The target is a PemK-like, MazF-like toxin from a type II toxin-antitoxin system of Clostridia. Its site consists of a helix near the C-terminus and neighbouring loops, a surface rich in acidic side chains with nonpolar ones among them.

Target sequence: MSDKNEVTAPYRSLQLYDIREFEVGEAYYIKDELIRIPTIDRSTEERNYHPGRRVVIAHNSNLNADPTWPLVHVAPLSHRVDLMRETDIEVTTNPDDGDGVAVDSIIQLALVQPVLKVDLERKVGKLSREKIAEMLALQEDMLLGEVEPLEE

The starting design is a 74-residue minibinder: RRRRLLKRSRERLARRYGIDVGAVVDAFDNADDVDEFDARIRALARRRGVDVDDPAFKSHLGILSAFNEAARAR

Predicted structure:
């Protein structure tokens, strides 16, 4: 007879429980090593991690507010605005916007990825309603193969 | 870039719900405020038999309403 715990409970774990209600467009801080950047991760043996990384909740999902669902999808911010691609959204620093953007940045929607809710540290801000709409609209273009080149 | 995203968002809503894209553009340009814009799009959708309380419809309209509100602030 096996003495292993045969758990019939949901796949959710109390140690991954998070009471916070995450909303699309909110910006959070996360340890940089928890964000995968495949092009860099493949081309070097050791990535130069920052102390942390700002990320934005990228999906408008009902599961964002469910404290028993452990994942949210996030897009990382990068200060390398010179590397902007057609799948990125530029955000300019403006203290009055309250979006948590400390320097001019790009939202890297090509790197939208799941992270654990419990790994998101402090909330640093929330994107404006317009930027949230732009982010959602561009992700739709990406899914439908309709992204167009950046204009000059 | 914002102009292209807005154009595609209007086209998606119109195509998905059978609304003339010209009517969507007309409402966008000519409504007095964002609430009237929202109401005009809901009315167009109702004429096509759309359930305007459906979450997918509200999400698509919400994107356009956010663009409309931002355009008015400029």

At the outset, binder helix 1 lays Leu5 against the target's Glu134, Ala137 and Leu138 and points arginines at the surrounding acidic residues, while helix 4 covers the target from Arg129 to Leu136. Every structure and binding effect here is computed, not measured. Each design is made from, and compared with, the best one so far, called the reference.

Does S9T+S59F hurt or help binding to the target?

It helps, by prediction, and this design becomes the reference. Binder Ser59 has no lasting contact, whereas Phe59 rests on target Leu136; Thr9, like the serine before it, only grazes target Ala137. Binder Arg8 also gains a salt bridge to target Glu146. Covering a leucine with an aromatic ring is the likelier benefit, though neither mutation is tested alone.

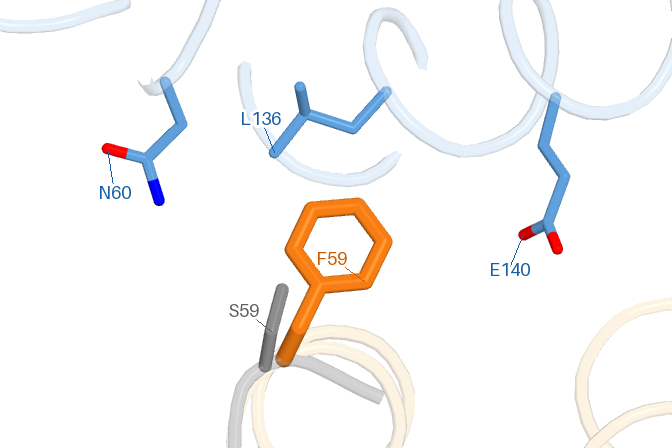
S59F with the old side chain in gray, the new one in orange, and target Asn60, Leu136 and Glu140 in blue. Throughout, dashed lines are the polar contacts of just the one model drawn; the description keeps to bonds found in a majority of the models.

Following F67Y, how does the binder compare with the reference?

It is predicted to bind worse, so Phe67 stays. The binder's phenylalanine lies against target Ala133 and Glu134, but tyrosine only brushes Glu134, and binder Leu5 loses its contact with that glutamate. The added hydroxyl may keep the ring from sitting close to the target helix.

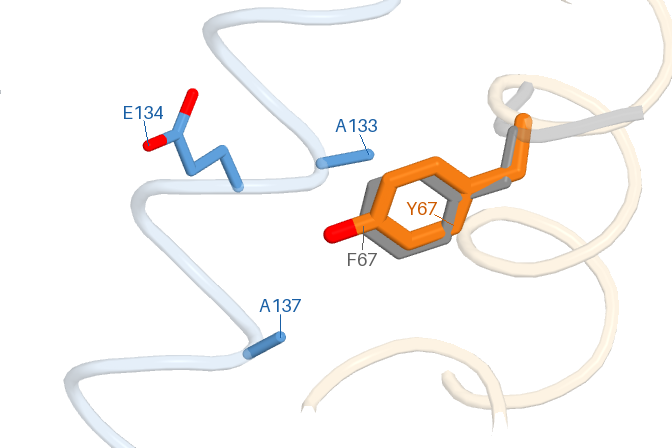
F67Y beside target Ala133, Glu134 and Ala137.

Does R2A+R74Y retain, exceed or fall short of the reference's binding?

It falls short in the prediction and is dropped. Binder Arg2 and Arg74 each form a salt bridge with target Glu130. Ala2 touches target Glu134 instead, and Tyr74 finds no stable partner. Lost charge pairing around Glu130 is a plausible cost, although each mutation's share is unknown.

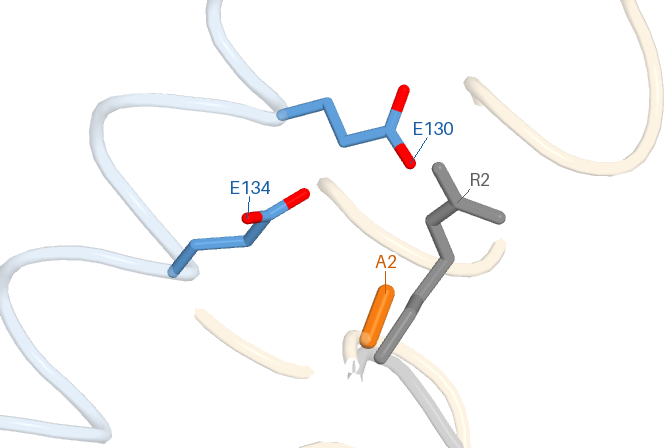
R2A with target Glu130 and Glu134.

If the binder carried R1Q+R16F, would its binding get stronger?

Yes, it is predicted to get much stronger, and both mutations enter the reference. Binder Arg1 hydrogen-bonds to the backbone of target Glu86 and Asp88; Gln1 keeps the Asp88 bond. Binder Phe16 skims target Glu140 and Leu144, where Arg16 has no steady contact. Elsewhere, target Glu146 gains a salt bridge from binder Arg15 and a backbone hydrogen bond from binder Arg8, while some other helix 1 contacts lapse. These mixed changes do not readily explain so large a gain.

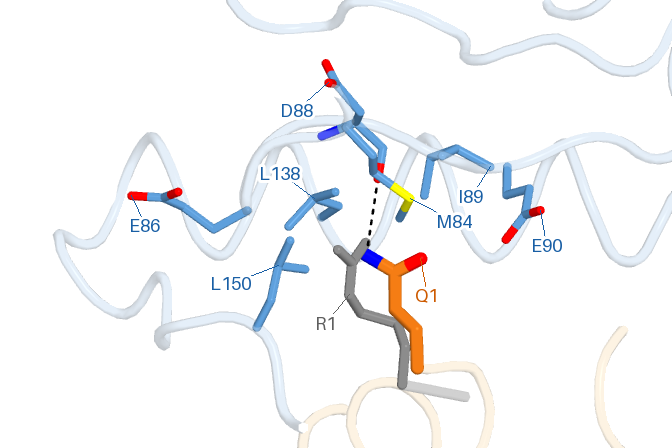
R1Q among target residues including Glu86, Asp88, Ile89 and Leu150.

Does R12H hurt or help?

It hurts predicted binding badly and is not kept. Binder Arg12 forms salt bridges with target Glu140, Asp141 and Glu146, while the histidine design cannot be placed reliably on the target. Histidine is shorter and mostly uncharged, so it probably cannot satisfy this acidic cluster.

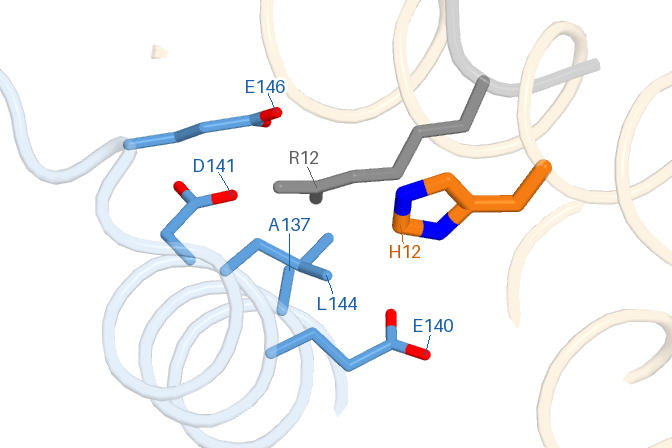
R12H with target Ala137, Glu140, Asp141, Leu144 and Glu146.

After G62Q, how does the binder compare with the reference?

It is expected to bind comparably, and Gly62 stays. The binder's glycine lies just within reach of target Arg129, and glutamine makes only glancing contact with target Arg129 and Leu136. This position seems to have room for a side chain but little for it to grip.

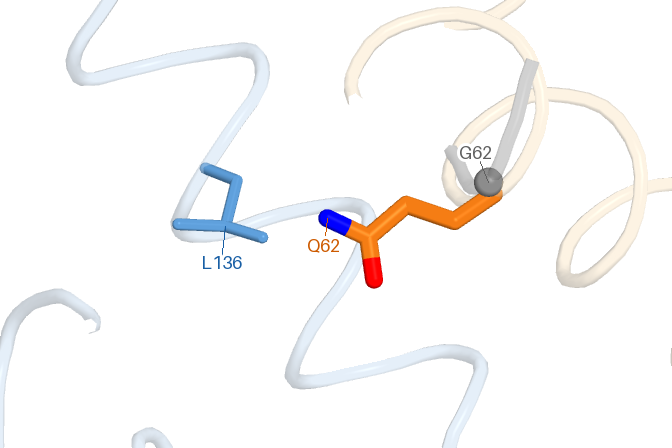
G62Q near target Leu136.

Does Q1F+F59Y retain, exceed or fall short of the reference's binding?

It falls far short, as modelled, and is discarded. Binder Phe1 loses the glutamine's hydrogen bond to the backbone of target Asp88, while Tyr59 still covers target Leu136. Binder Arg8 also gives up its bonds to target Asp141 and the Glu146 backbone. Suspicion falls on Phe1, whose side chain cannot donate a hydrogen bond, but the tyrosine may contribute.

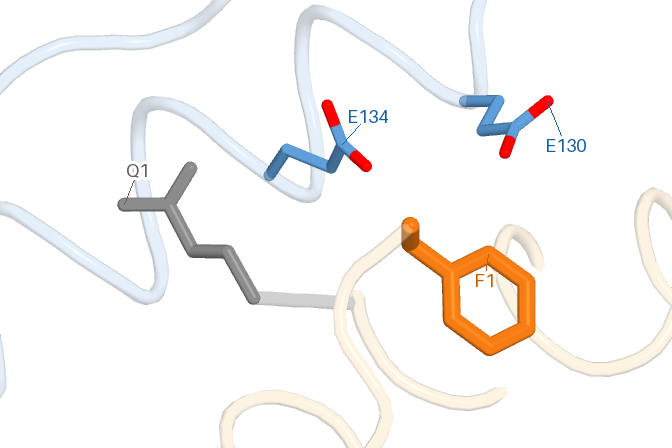
Q1F, with the old binder laid onto the new pose and target Glu130 and Glu134 drawn.

Would L44M+A73M make binding stronger?

No, predicted binding stays about the same, and the reference stands. Neither binder position, 44 in helix 3 or 73 in helix 4, holds on to the target before or after the change, which fits the neutral result.

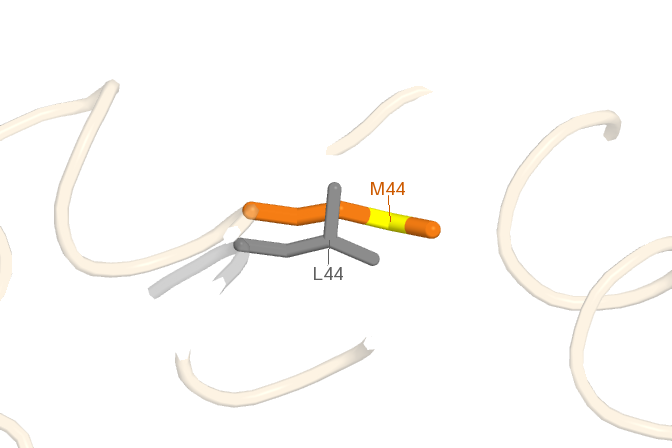
L44M, with no target residue close enough to draw.

Does R12K hurt or help?

It helps predicted binding, and Lys12 is carried forward. The lysine keeps the arginine's salt bridges to target Glu140 and Asp141 but not to Glu146. Meanwhile binder Gln1 gains a hydrogen bond to the backbone of target Glu86 and contact with Ile89, and binder Arg2 settles against target Glu130. A slimmer cation may preserve the essential pairing while letting helix 1 seat better.

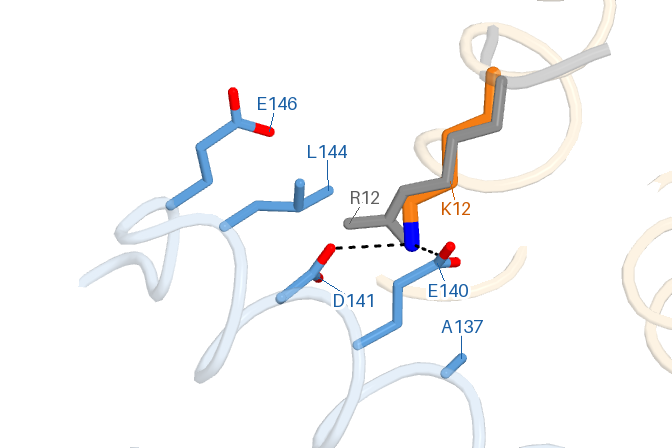
R12K with target Ala137, Glu140, Asp141, Leu144 and Glu146.

Following L5E, how does the binder compare with the reference?

It is predicted to bind far worse, so Leu5 stays. The binder's leucine nestles among target Glu134, Ala137 and Leu138. Glutamate still reaches Ala137 and Leu138 but brings a negative charge close to target Asp141. Repulsion and the cost of burying a carboxylate probably both count against it.

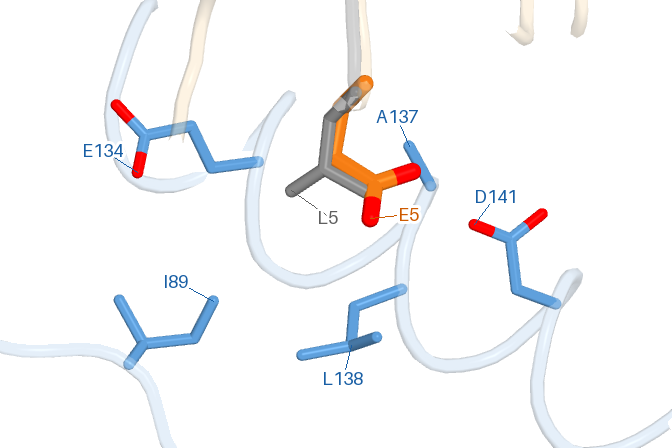
L5E among target Ile89, Glu134, Ala137, Leu138 and Asp141.

Does R4W retain, exceed or fall short of the reference's binding?

Its computed binding falls far short, and it is set aside. Binder Arg4 lies along target Glu148 and hydrogen-bonds to the backbone of Pro149. Tryptophan spreads over target Leu138, Asp141 and Glu148 without that bond, and binder Gln1 lets go of target Glu86 and Ile89. Bulk appears a poor substitute for a charged hydrogen-bond donor beside this acidic loop.

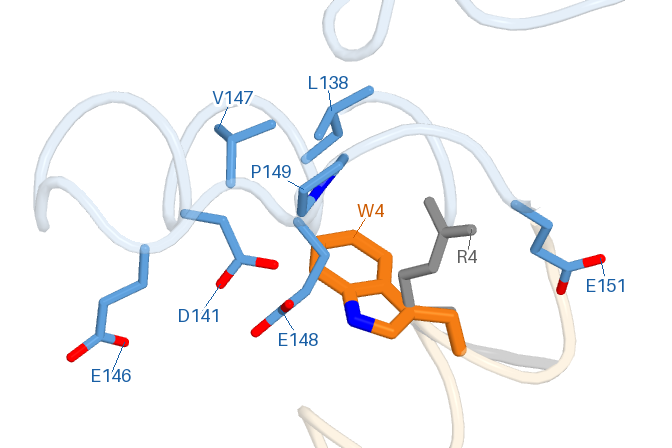
R4W with target residues including Leu138, Asp141, Glu148 and Pro149.

If the binder carried R15V+S65N, would its binding get stronger?

No, it is expected to weaken sharply, and neither mutation is kept. Binder Val15 cannot replace the arginine's salt bridge to target Glu146, and Asn65 loses the serine's faint contact with target Arg129. Binder Arg8 also loses its bridge to target Glu148. The missing charge at position 15 is the likelier cause, though it is not isolated.

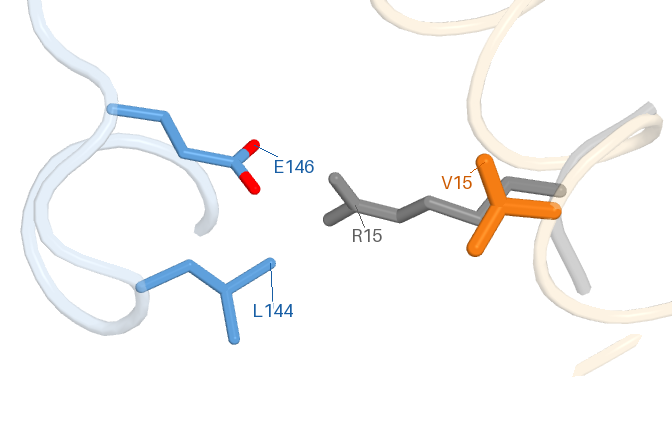
R15V near target Leu144 and Glu146.

Does F67V+E69W hurt or help?

It hurts greatly in the prediction, leaving the reference unchanged. Binder Phe67 covers target Glu130, Ala133 and Glu134, and binder Glu69 pairs with target Arg129. The mutated binder has no dependable placement, so its contacts are unknown. Losing the ring, losing the charge or adding tryptophan's bulk could each be responsible.

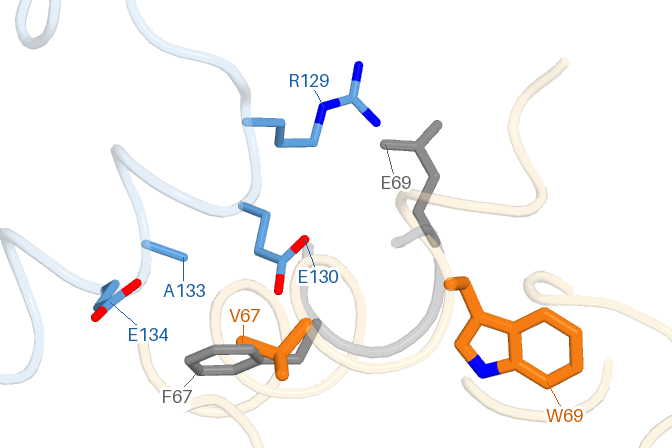
F67V+E69W with target Arg129, Glu130, Ala133 and Glu134.

With F67M, how does the binder compare with the reference?

Its modelled binding is far worse, and Phe67 remains. Of the target surface under the ring, methionine keeps only a light touch on Glu134. Binder Leu5 and Ile63 also slip off target Ala137 and Leu136, respectively. Taken with the tyrosine result, this suggests the spot needs a flat, wholly nonpolar ring, and that hydrophobicity alone is not enough.

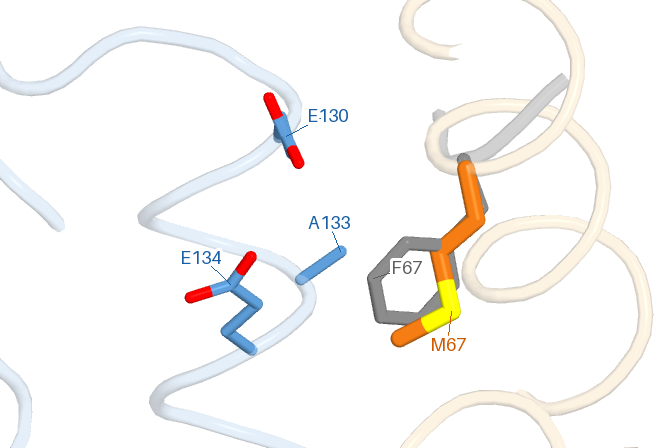
F67M beside target Glu130, Ala133 and Glu134.

Does R2K+A66G retain, exceed or fall short of the reference's binding?

It is predicted to fall far short and is dropped. Binder Lys2 keeps the arginine's contact with target Glu130, adds a salt bridge to it and reaches Glu134. Binder Gly66, however, trades the alanine's seat on target Arg129 for marginal contacts, and binder Gln1 loses target Glu86 and Ile89. Glycine may loosen helix 4, but the two mutations' effects cannot be separated.

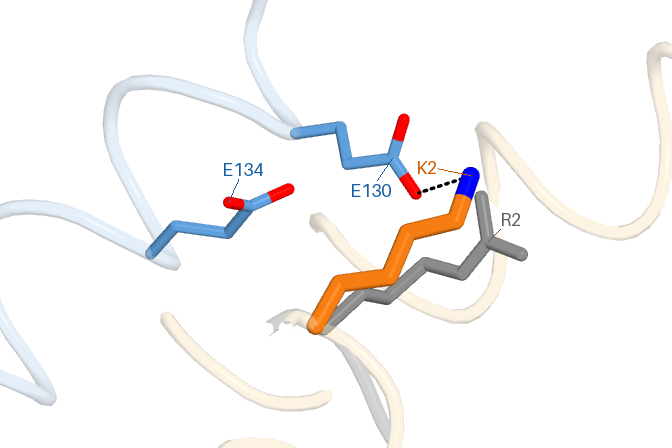
R2K with target Glu130 and Glu134.

Would R8I+E69N make binding stronger?

No, predicted binding weakens greatly, and the reference stands. Binder Arg8 bridges to target Asp141, Glu146 and Glu148, and binder Glu69 to target Arg129. With both made neutral, no trustworthy pose emerges. Lost charge complementarity is a reasonable inference, without saying which position matters more.

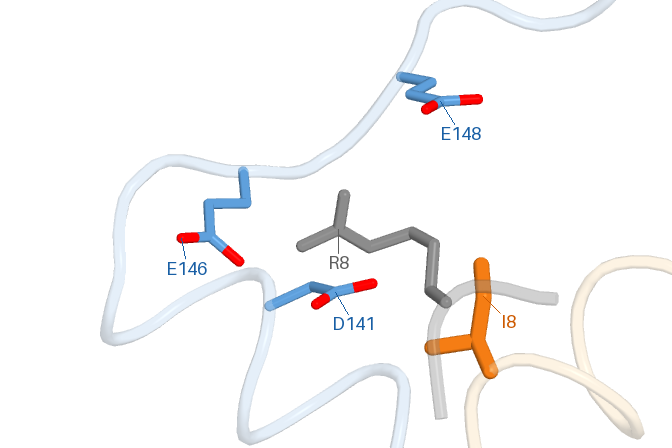
R8I with target Asp141, Glu146 and Glu148.

Does E69D hurt or help?

Neither, by prediction, so Glu69 stays. Binder Asp69 preserves the salt bridge to target Arg129 and also leans against that side chain. Either length of acid seems to serve, perhaps because the arginine is flexible.

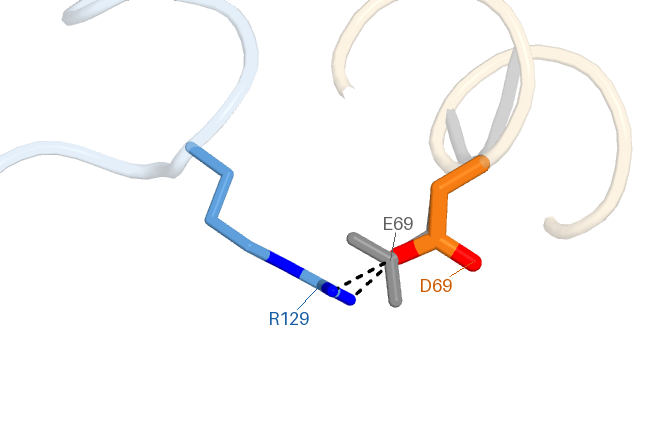
E69D beside target Arg129.

Following R15Q+A66L, how does the binder compare with the reference?

It is computed to bind far worse and is not kept. Binder Gln15 only brushes target Glu146, where arginine forms a salt bridge. Binder Leu66 keeps the alanine's contact with target Arg129 and adds Ala133, while Gln1 loses its bond to the target's Glu86 backbone. The lost charge at position 15 is again a suspect, though leucine could also crowd the interface.

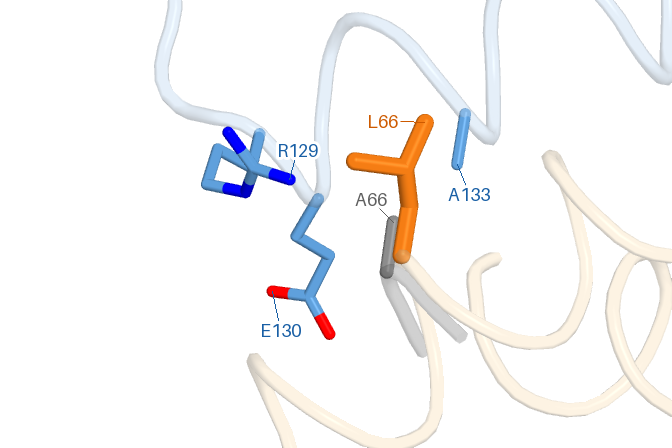
A66L with target Arg129, Glu130 and Ala133.

Does K12Y retain, exceed or fall short of the reference's binding?

It falls far short in the prediction, so Lys12 stays. The binder's lysine pairs with target Glu140 and Asp141, whereas the tyrosine design finds no convincing position on the target. As with histidine, a ring without a steady positive charge seems ill suited to these carboxylates.

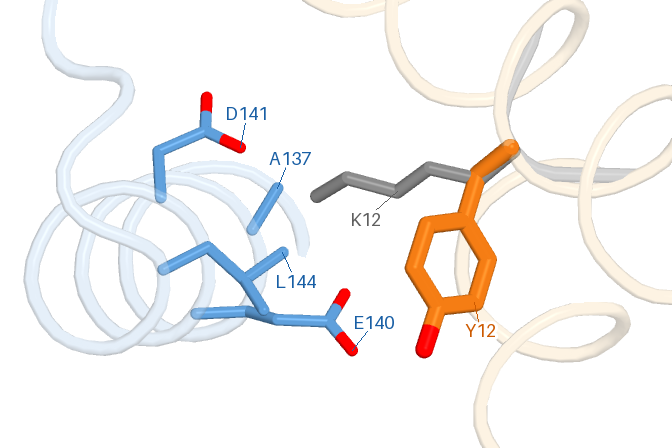
K12Y laid onto the earlier design's pose, with target Ala137, Glu140, Asp141 and Leu144.

The best design overall carries R1Q+S9T+R12K+R16F+S59F. It is predicted to bind far better than the start, and its interface is modelled with confidence.

Final sequence: QRRRLLKRTREKLARFYGIDVGAVVDAFDNADDVDEFDARIRALARRRGVDVDDPAFKFHLGILSAFNEAARAR

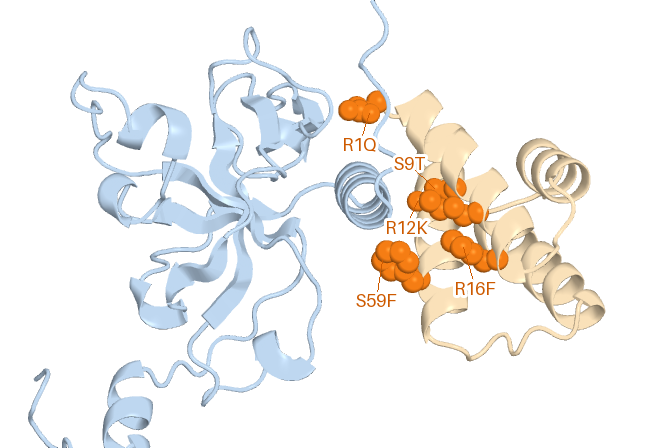
The whole final complex, with the target pale blue, the binder pale orange and side chains that differ from the start as orange spheres.

Against this target, the predictions favor a positively charged face on binder helix 1: Arg4 by target Glu148 and Pro149, Arg8 among Asp141, Glu146 and Glu148, and Arg15 at Glu146. Binder position 12 needs a cation for target Glu140 and Asp141, with lysine preferred to arginine. Nonpolar Leu5 sits amid these charges on target Ala137 and Leu138, and binder Gln1 hydrogen-bonds to the target backbone at Glu86 and Asp88.

On binder helix 4, they favor Phe59, Ile63 and especially Phe67 over the patch formed by target Ala133, Leu136 and Ala137. Around it, binder His60 hydrogen-bonds to target Glu140, Ala66 and an acid at position 69 meet target Arg129, and binder Arg2, Ala70 and Arg74 flank target Glu130.

The clearest things to avoid in the binder are an acid at position 5, tryptophan at 4, histidine or tyrosine at 12, and tyrosine or methionine at 67. The predictions also disfavor phenylalanine at 1, glycine or leucine at 66, and removing the charges at 2, 8, 15, 69 or 74, though that evidence comes only from paired mutations.